Biochemist: The target is the bacterial transcriptional repressor NrdR: MICPFCSHEDTKVLESRMSSEKACIRRRRECENCQQRFTTYERVEISPVMVIKKNKAKEEYSREKIIKSISNSCVKYEIEQEIIQEISARIEFGISLLGKKEITSAYIGEKILEYLKPVNEIAYLRYLTVFKKFETIEDLYKEINLSGKTLTFSN

The starting binder is a nanobody: EVQLVESGGRLVRTGGSLRLSCAASGLTPSKYATSWFRQAPGKEREVVADIFSTRGFTWHADFVKGRFTISRDNAKNTVYLQMNSLKPEDTAVYYCARNNIRLFAILKHWGQGTQVTVSS

Modelled complex:
Amino acid sequence: MICPFCSHEDTKVLESRMSSEKACIRRRRECENCQQRFTTYERVEISPVMVIKKNKAKEEYSREKIIKSISNSCVKYEIEQEIIQEISARIEFGISLLGKKEITSAYIGEKILEYLKPVNEIAYLRYLTVFKKFETIEDLYKEINLSGKTLTFSN
Amino acid sequence: EVQLVESGGRLVRTGGSLRLSCAASGLTPSKYATSWFRQAPGKEREVVADIFSTRGFTWHADFVKGRFTISRDNAKNTVYLQMNSLKPEDTAVYYCARNNIRLFAILKHWGQGTQVTVSS
Repeated sequence: MICPFCSHEDTKVLESRMSSEKACIRRRRECENCQQRFTTYERVEISPVMVIKKNKAKEEYSREKIIKSISNSCVKYEIEQEIIQEISARIEFGISLLGKKEITSAYIGEKILEYLKPVNEIAYLRYLTVFKKFETIEDLYKEINLSGKTLTFSN
Repeated sequence: EVQLVESGGRLVRTGGSLRLSCAASGLTPSKYATSWFRQAPGKEREVVADIFSTRGFTWHADFVKGRFTISRDNAKNTVYLQMNSLKPEDTAVYYCARNNIRLFAILKHWGQGTQVTVSS
């Protein structure tokens, strides 16, 4: 296991435990080079989710890419990292409910838009412009009006 | 250990109203995200509504927008789904799921669900 701090290849396992669901093994590790400690999870991967791009290329689903793309739209709007992580987790939950082996990048982008809008409408617009390339401001205005969602907030 | 209990499902007439409850027992802090999803026989599971742990932001699927409202009572550690203007296509088993955002979809727990049946 490569150390996430110094890229050393040798780490030792300090502890291993089954998760509460017994679906994965949690391991506490220590790097033998820098002595930093970190946790890894091992799970059986039966059917990985592939993402089909617009050009028909396939790549593996990447949680990191989703978090990064949401974060980029949230820069300057003081949106908590916990909210960004929560949006990503909810998208993953929805994907897992589908039980499909393949999903489109369009599906993921539309879900990001749906969850981002109630959080911050400007961040939503920033993501929308990156996700959909508009030629005119009238096209953008039309898209905003078609989305028509009402936001509800509660404590 | 967190245990989730869905309740409140029953038979109602078209146009009726119903409130579902998702009570968590144990020391579950309000930092868990809660989702309601449903599954009718032979249909795909679908997310109905979400309430964020952070600031209580809510999301509702378009097919229930304006009819269903998710809410929570942190003192009772309970999340509700208020369902108004019920239709026969709302007939399904309803489940609540709670996810710890730090575990990031590793542990997905939901109970047996609660049956909602909407008669014409």

Structural biologist: All structures and outcomes here are a model's predictions, plausible but untested by experiment.

Biochemist: Numbering each chain sequentially, what does mutating the binder's phenylalanine 52 to lysine do?

Structural biologist: It is predicted to be strongly deleterious. Phe52, in CDR2, lies against the target's Glu86, Ile87, Arg90, Tyr115 and Val119, whereas the lysine variant cannot be placed reliably. A flexible, charged side chain probably cannot replace the ring on this partly hydrophobic patch.

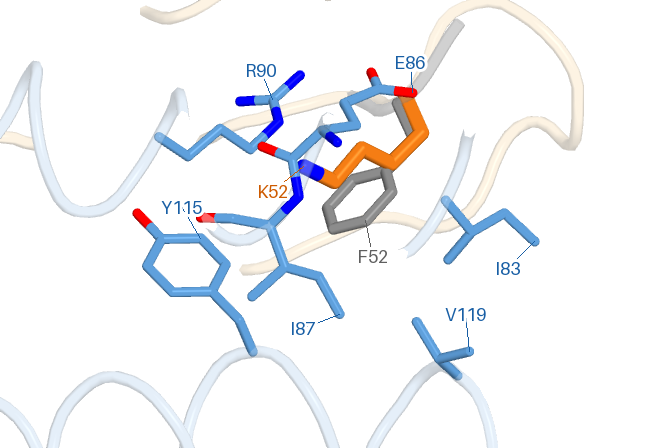
Phenylalanine 52 (gray) to lysine (orange), overlaid on the earlier pose, with target residues including Ile87, Arg90 and Tyr115 in blue. Throughout, dashed lines are the polar contacts of just the one model drawn; the text follows the consensus of the predictions, so the two can differ.

Biochemist: And phenylalanine 104 to proline, in CDR3?

Structural biologist: That variant is more likely to bind, by the model, and becomes the template. Phenylalanine touches the target's Arg63, Ile67, Gln85, Ser88, Ala89 and Glu92; proline settles on Ala89, Glu92 and Phe93. The binder shifts, gaining hydrogen bonds from Asn99 to target Arg90 and from the Arg102 backbone to target Arg63. The compact ring may let the loop seat better.

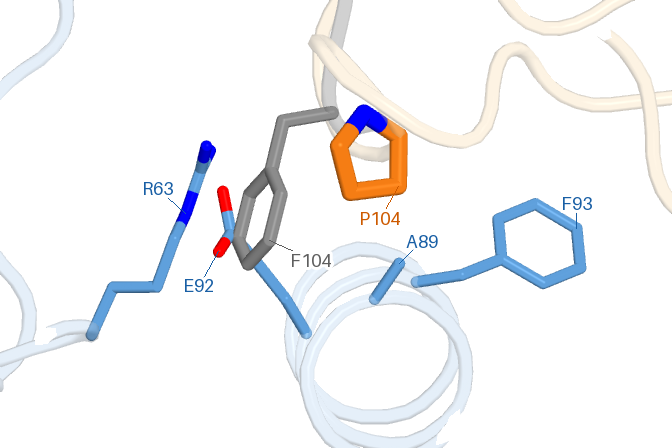
Phenylalanine 104 to proline, with the old binder overlaid on the new pose, near target Arg63, Ala89, Glu92 and Phe93.

Biochemist: What about arginine 102 to glutamate, in the same loop?

Structural biologist: The prediction is neutral, so the template stays. Both residues bond to target Arg63 through the backbone, which may be why reversing the charge matters so little.

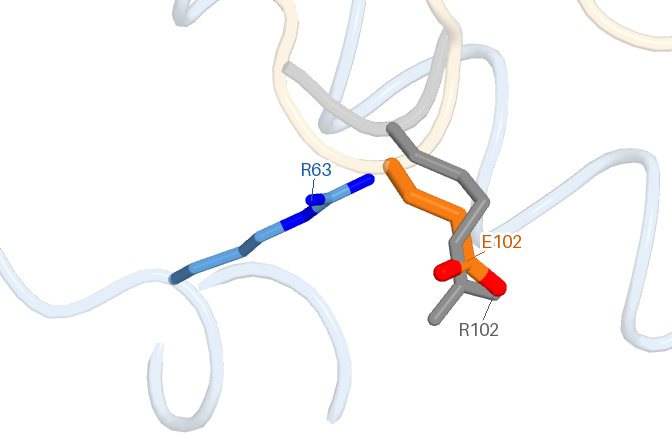
Arginine 102 to glutamate, beside target Arg63.

Biochemist: How does proline 104 to histidine fare?

Structural biologist: By the model, it is less likely to bind. Histidine hydrogen-bonds to target Gln85 and Ser88, but the binder moves and loses the bonds to target Arg90 and Arg63 that came with proline. The loop's seating seems to outweigh local gains.

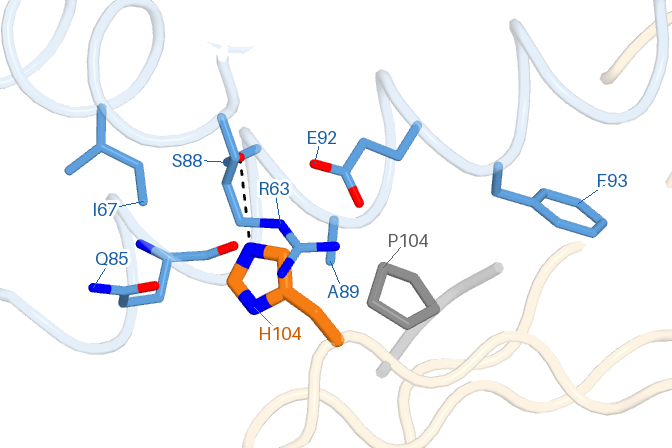
Proline 104 to histidine, with target residues including Gln85, Ser88 and Ala89.

Biochemist: The next step pairs alanine 33 to tyrosine with serine 35 to aspartate, in CDR1.

Structural biologist: Together they are predicted to be highly deleterious. In the template, Ala33 touches target Arg90 and Ser35 hydrogen-bonds to it; the variant has no dependable placement. Crowding or a buried charge could be responsible, but this step cannot separate the mutations.

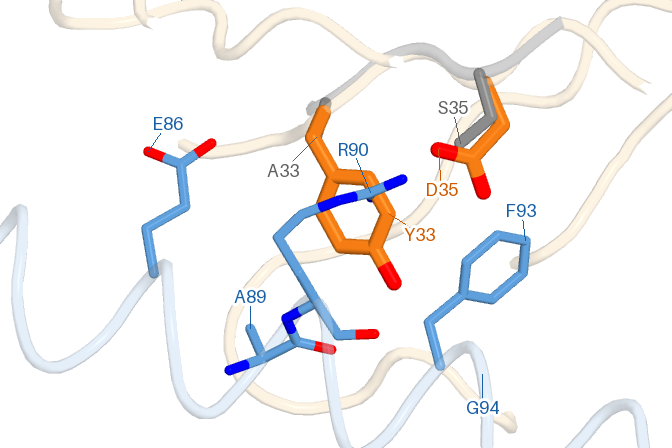
Alanine 33 to tyrosine and serine 35 to aspartate, overlaid on the earlier pose, near target Arg90 and Phe93.

Biochemist: What happens with lysine 108 to tyrosine, in CDR3?

Structural biologist: It is about as likely to bind, by the model, and is not kept. Tyrosine preserves the contact with target Phe93 but drops the hydrogen bond to target Ser96, suggesting that bond is dispensable.

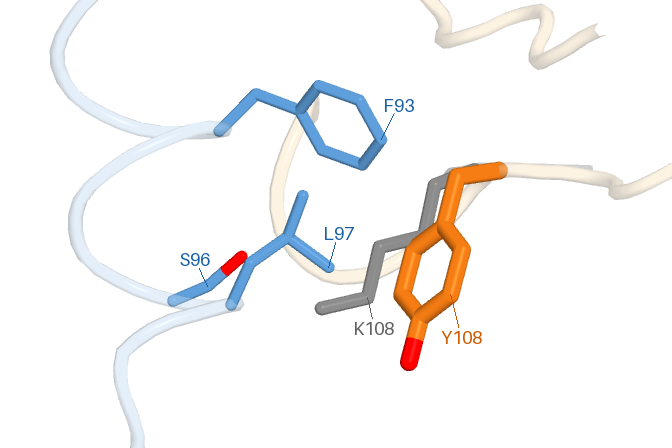
Lysine 108 to tyrosine, with target Phe93, Ser96 and Leu97.

Biochemist: And alanine 33 to tryptophan, alone?

Structural biologist: That is predicted to be deleterious. Tryptophan reaches beyond target Arg90 to Ala89 and Phe93, but the binder's Ser35 and Asn99 lose their hydrogen bonds to Arg90. Its bulk probably disrupts this polar network.

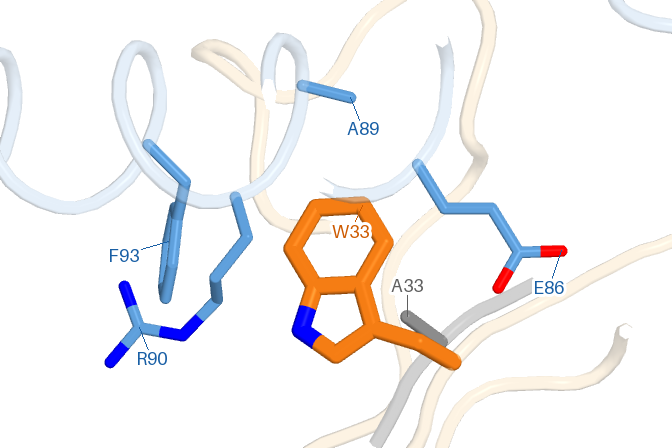
Alanine 33 to tryptophan, among target Glu86, Ala89, Arg90 and Phe93.

Biochemist: What about serine 35 to tyrosine?

Structural biologist: Binding becomes less likely, by the model. Serine's hydrogen bond to target Arg90 gives way to contact with Phe93, the pose moves, and binder Asp50 loses its bond to target Tyr115. There may be too little room for a ring.

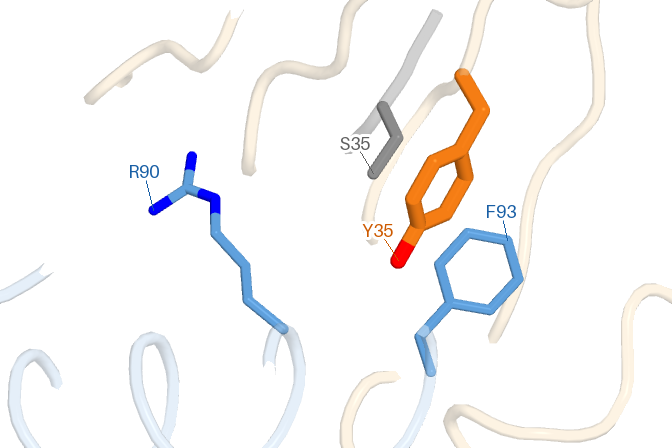
Serine 35 to tyrosine, beside target Arg90 and Phe93.

Biochemist: Then aspartate 50 to glycine, in CDR2?

Structural biologist: The model makes this variant far less likely to bind. Aspartate forms a salt bridge with target Arg90 and a hydrogen bond with Tyr115. Glycine offers neither, and only grazes target Phe93 and Leu97 in a different binding orientation. The carboxylate appears to anchor the interface.

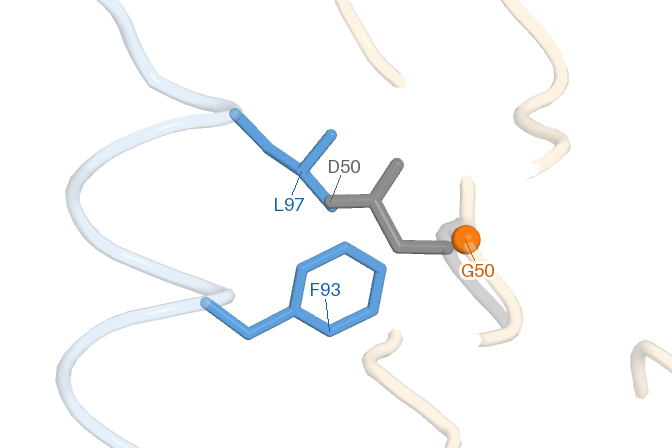
Aspartate 50 to glycine, with the old binder overlaid on the new pose, near target Phe93 and Leu97.

Biochemist: How about threonine 28 to aspartate together with asparagine 99 to phenylalanine?

Structural biologist: The pair is predicted to be beneficial, and both enter the template. Position 28, in CDR1, makes no lasting target contact either way. In CDR3, Phe99 gives up asparagine's hydrogen bond to target Arg90 and rests against Arg90 and Phe93. An aromatic ring suits both neighbours, though neither mutation is tested alone.

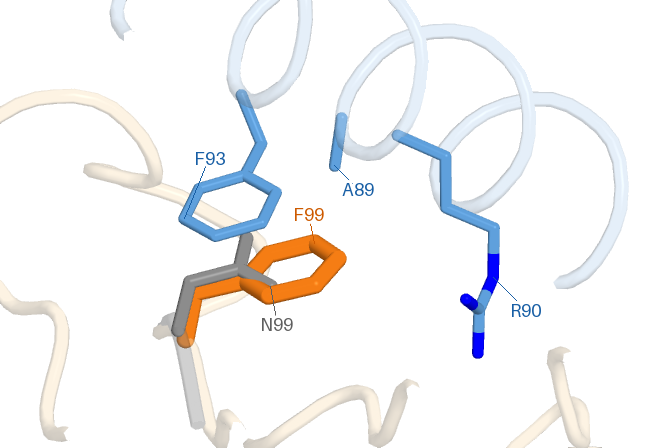
Asparagine 99 to phenylalanine, with target Ala89, Arg90 and Phe93.

Biochemist: What does serine 53 to proline do in CDR2?

Structural biologist: It makes binding more likely, by the model, and is carried forward. Serine's backbone hydrogen bond to target Glu86 becomes a packing contact. Binder Thr54 gains a hydrogen bond to Glu86, and Trp59 one to the backbone of target Glu114, although binder Thr34 and Ser35 lose theirs to target Arg90. Proline may hold the loop in a favourable shape.

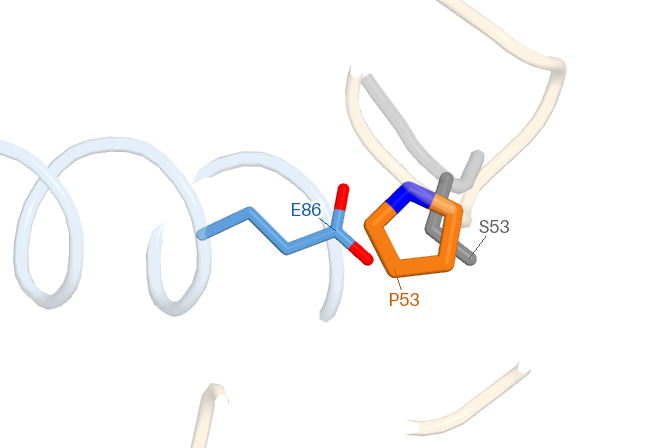
Serine 53 to proline, beside target Glu86.

Biochemist: And tryptophan 59 to isoleucine, further along CDR2?

Structural biologist: This step is predicted to be neutral, so tryptophan stays. Isoleucine loses the bond to target Glu114 but still meets Tyr115 and adds Pro118, while binder Ser35 regains its bond to target Arg90. The changes may cancel out.

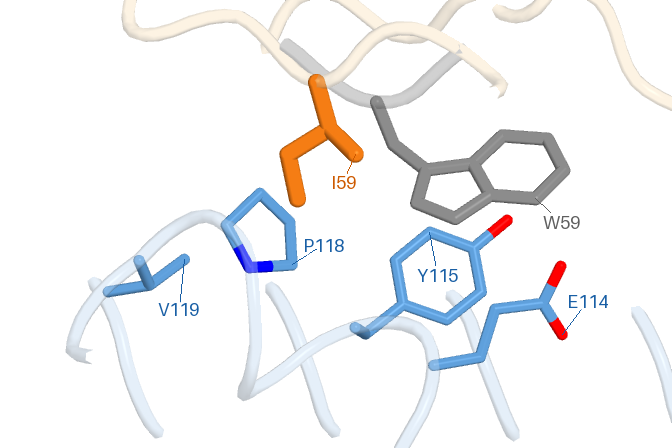
Tryptophan 59 to isoleucine, with target Glu114, Tyr115, Pro118 and Val119.

Biochemist: What about alanine 105 to isoleucine, in CDR3?

Structural biologist: The modelled likelihood of binding hardly changes, and the template stands. Alanine only brushes target Glu92 and Ser96, while isoleucine presses against both and Ile46. The contacts do not explain why this brings no gain.

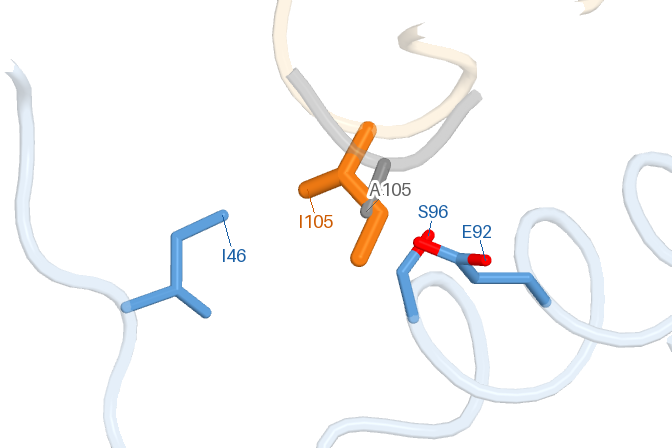
Alanine 105 to isoleucine, near target Ile46, Glu92 and Ser96.

Biochemist: How do phenylalanine 52 to leucine and arginine 55 to serine fare together?

Structural biologist: They are predicted to be deleterious. Leucine keeps the ring's contact with target Glu86 but loses Arg90 and Tyr115. Serine touches target Ile83 in place of arginine's salt bridge to Glu80. Either loss from CDR2 could be the cause.

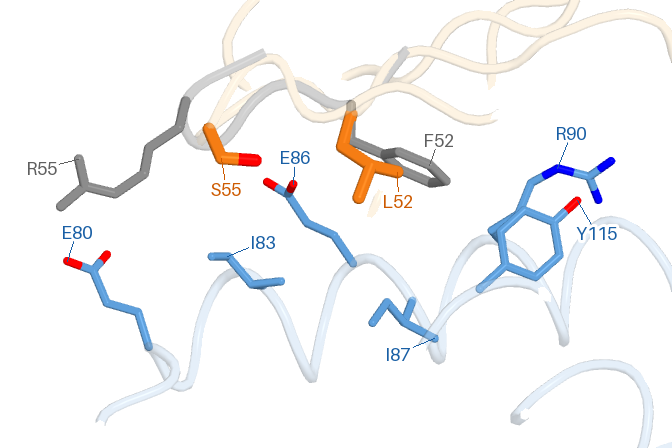
Phenylalanine 52 to leucine and arginine 55 to serine, with target residues including Glu80, Glu86, Arg90 and Tyr115.

Biochemist: And serine 35 to tryptophan?

Structural biologist: That variant is much less likely to bind, by the model. Serine now only skims target Arg90 and Phe93; tryptophan contacts both, plus Gly94 and Leu97. However, binder Phe37 loses target Phe93, and binder Asp50 no longer packs against target Tyr115. Like tyrosine, it probably displaces useful neighbours.

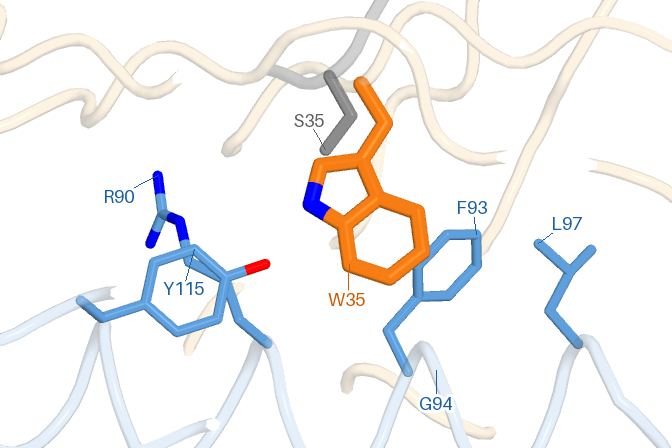
Serine 35 to tryptophan, among target Arg90, Phe93, Gly94, Leu97 and Tyr115.

Biochemist: Which design is best overall?

Structural biologist: The template carrying Asp28, Pro53, Phe99 and Pro104 is far more likely to bind than the start, by the model, and its interface is confidently predicted: EVQLVESGGRLVRTGGSLRLSCAASGLDPSKYATSWFRQAPGKEREVVADIFPTRGFTWHADFVKGRFTISRDNAKNTVYLQMNSLKPEDTAVYYCARFNIRLPAILKHWGQGTQVTVSS

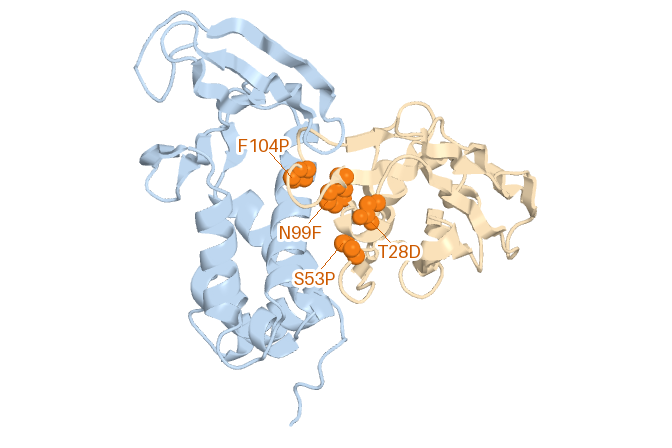
The final complex, with the target pale blue, the binder pale orange and side chains that differ from the start as orange spheres.

Biochemist: So what does this target want from a binder?

Structural biologist: The predictions favor covering the target's helical face around Glu86, Ala89, Arg90 and Phe93, along with nearby Tyr115. On the binder, that means a carboxylate at 50 to pair with target Arg90, an aromatic ring at 52, and prolines at 53 and 104. Phenylalanine also seems to suit 99, though it is only seen alongside Asp28. Binder positions 59, 102, 105 and 108 tolerate the mutations tried.

The predictions disfavor removing the Asp50 side chain, putting lysine at 52, or placing large rings at 33, 35 or 104, where contacts gained by one side chain appear to cost better ones elsewhere.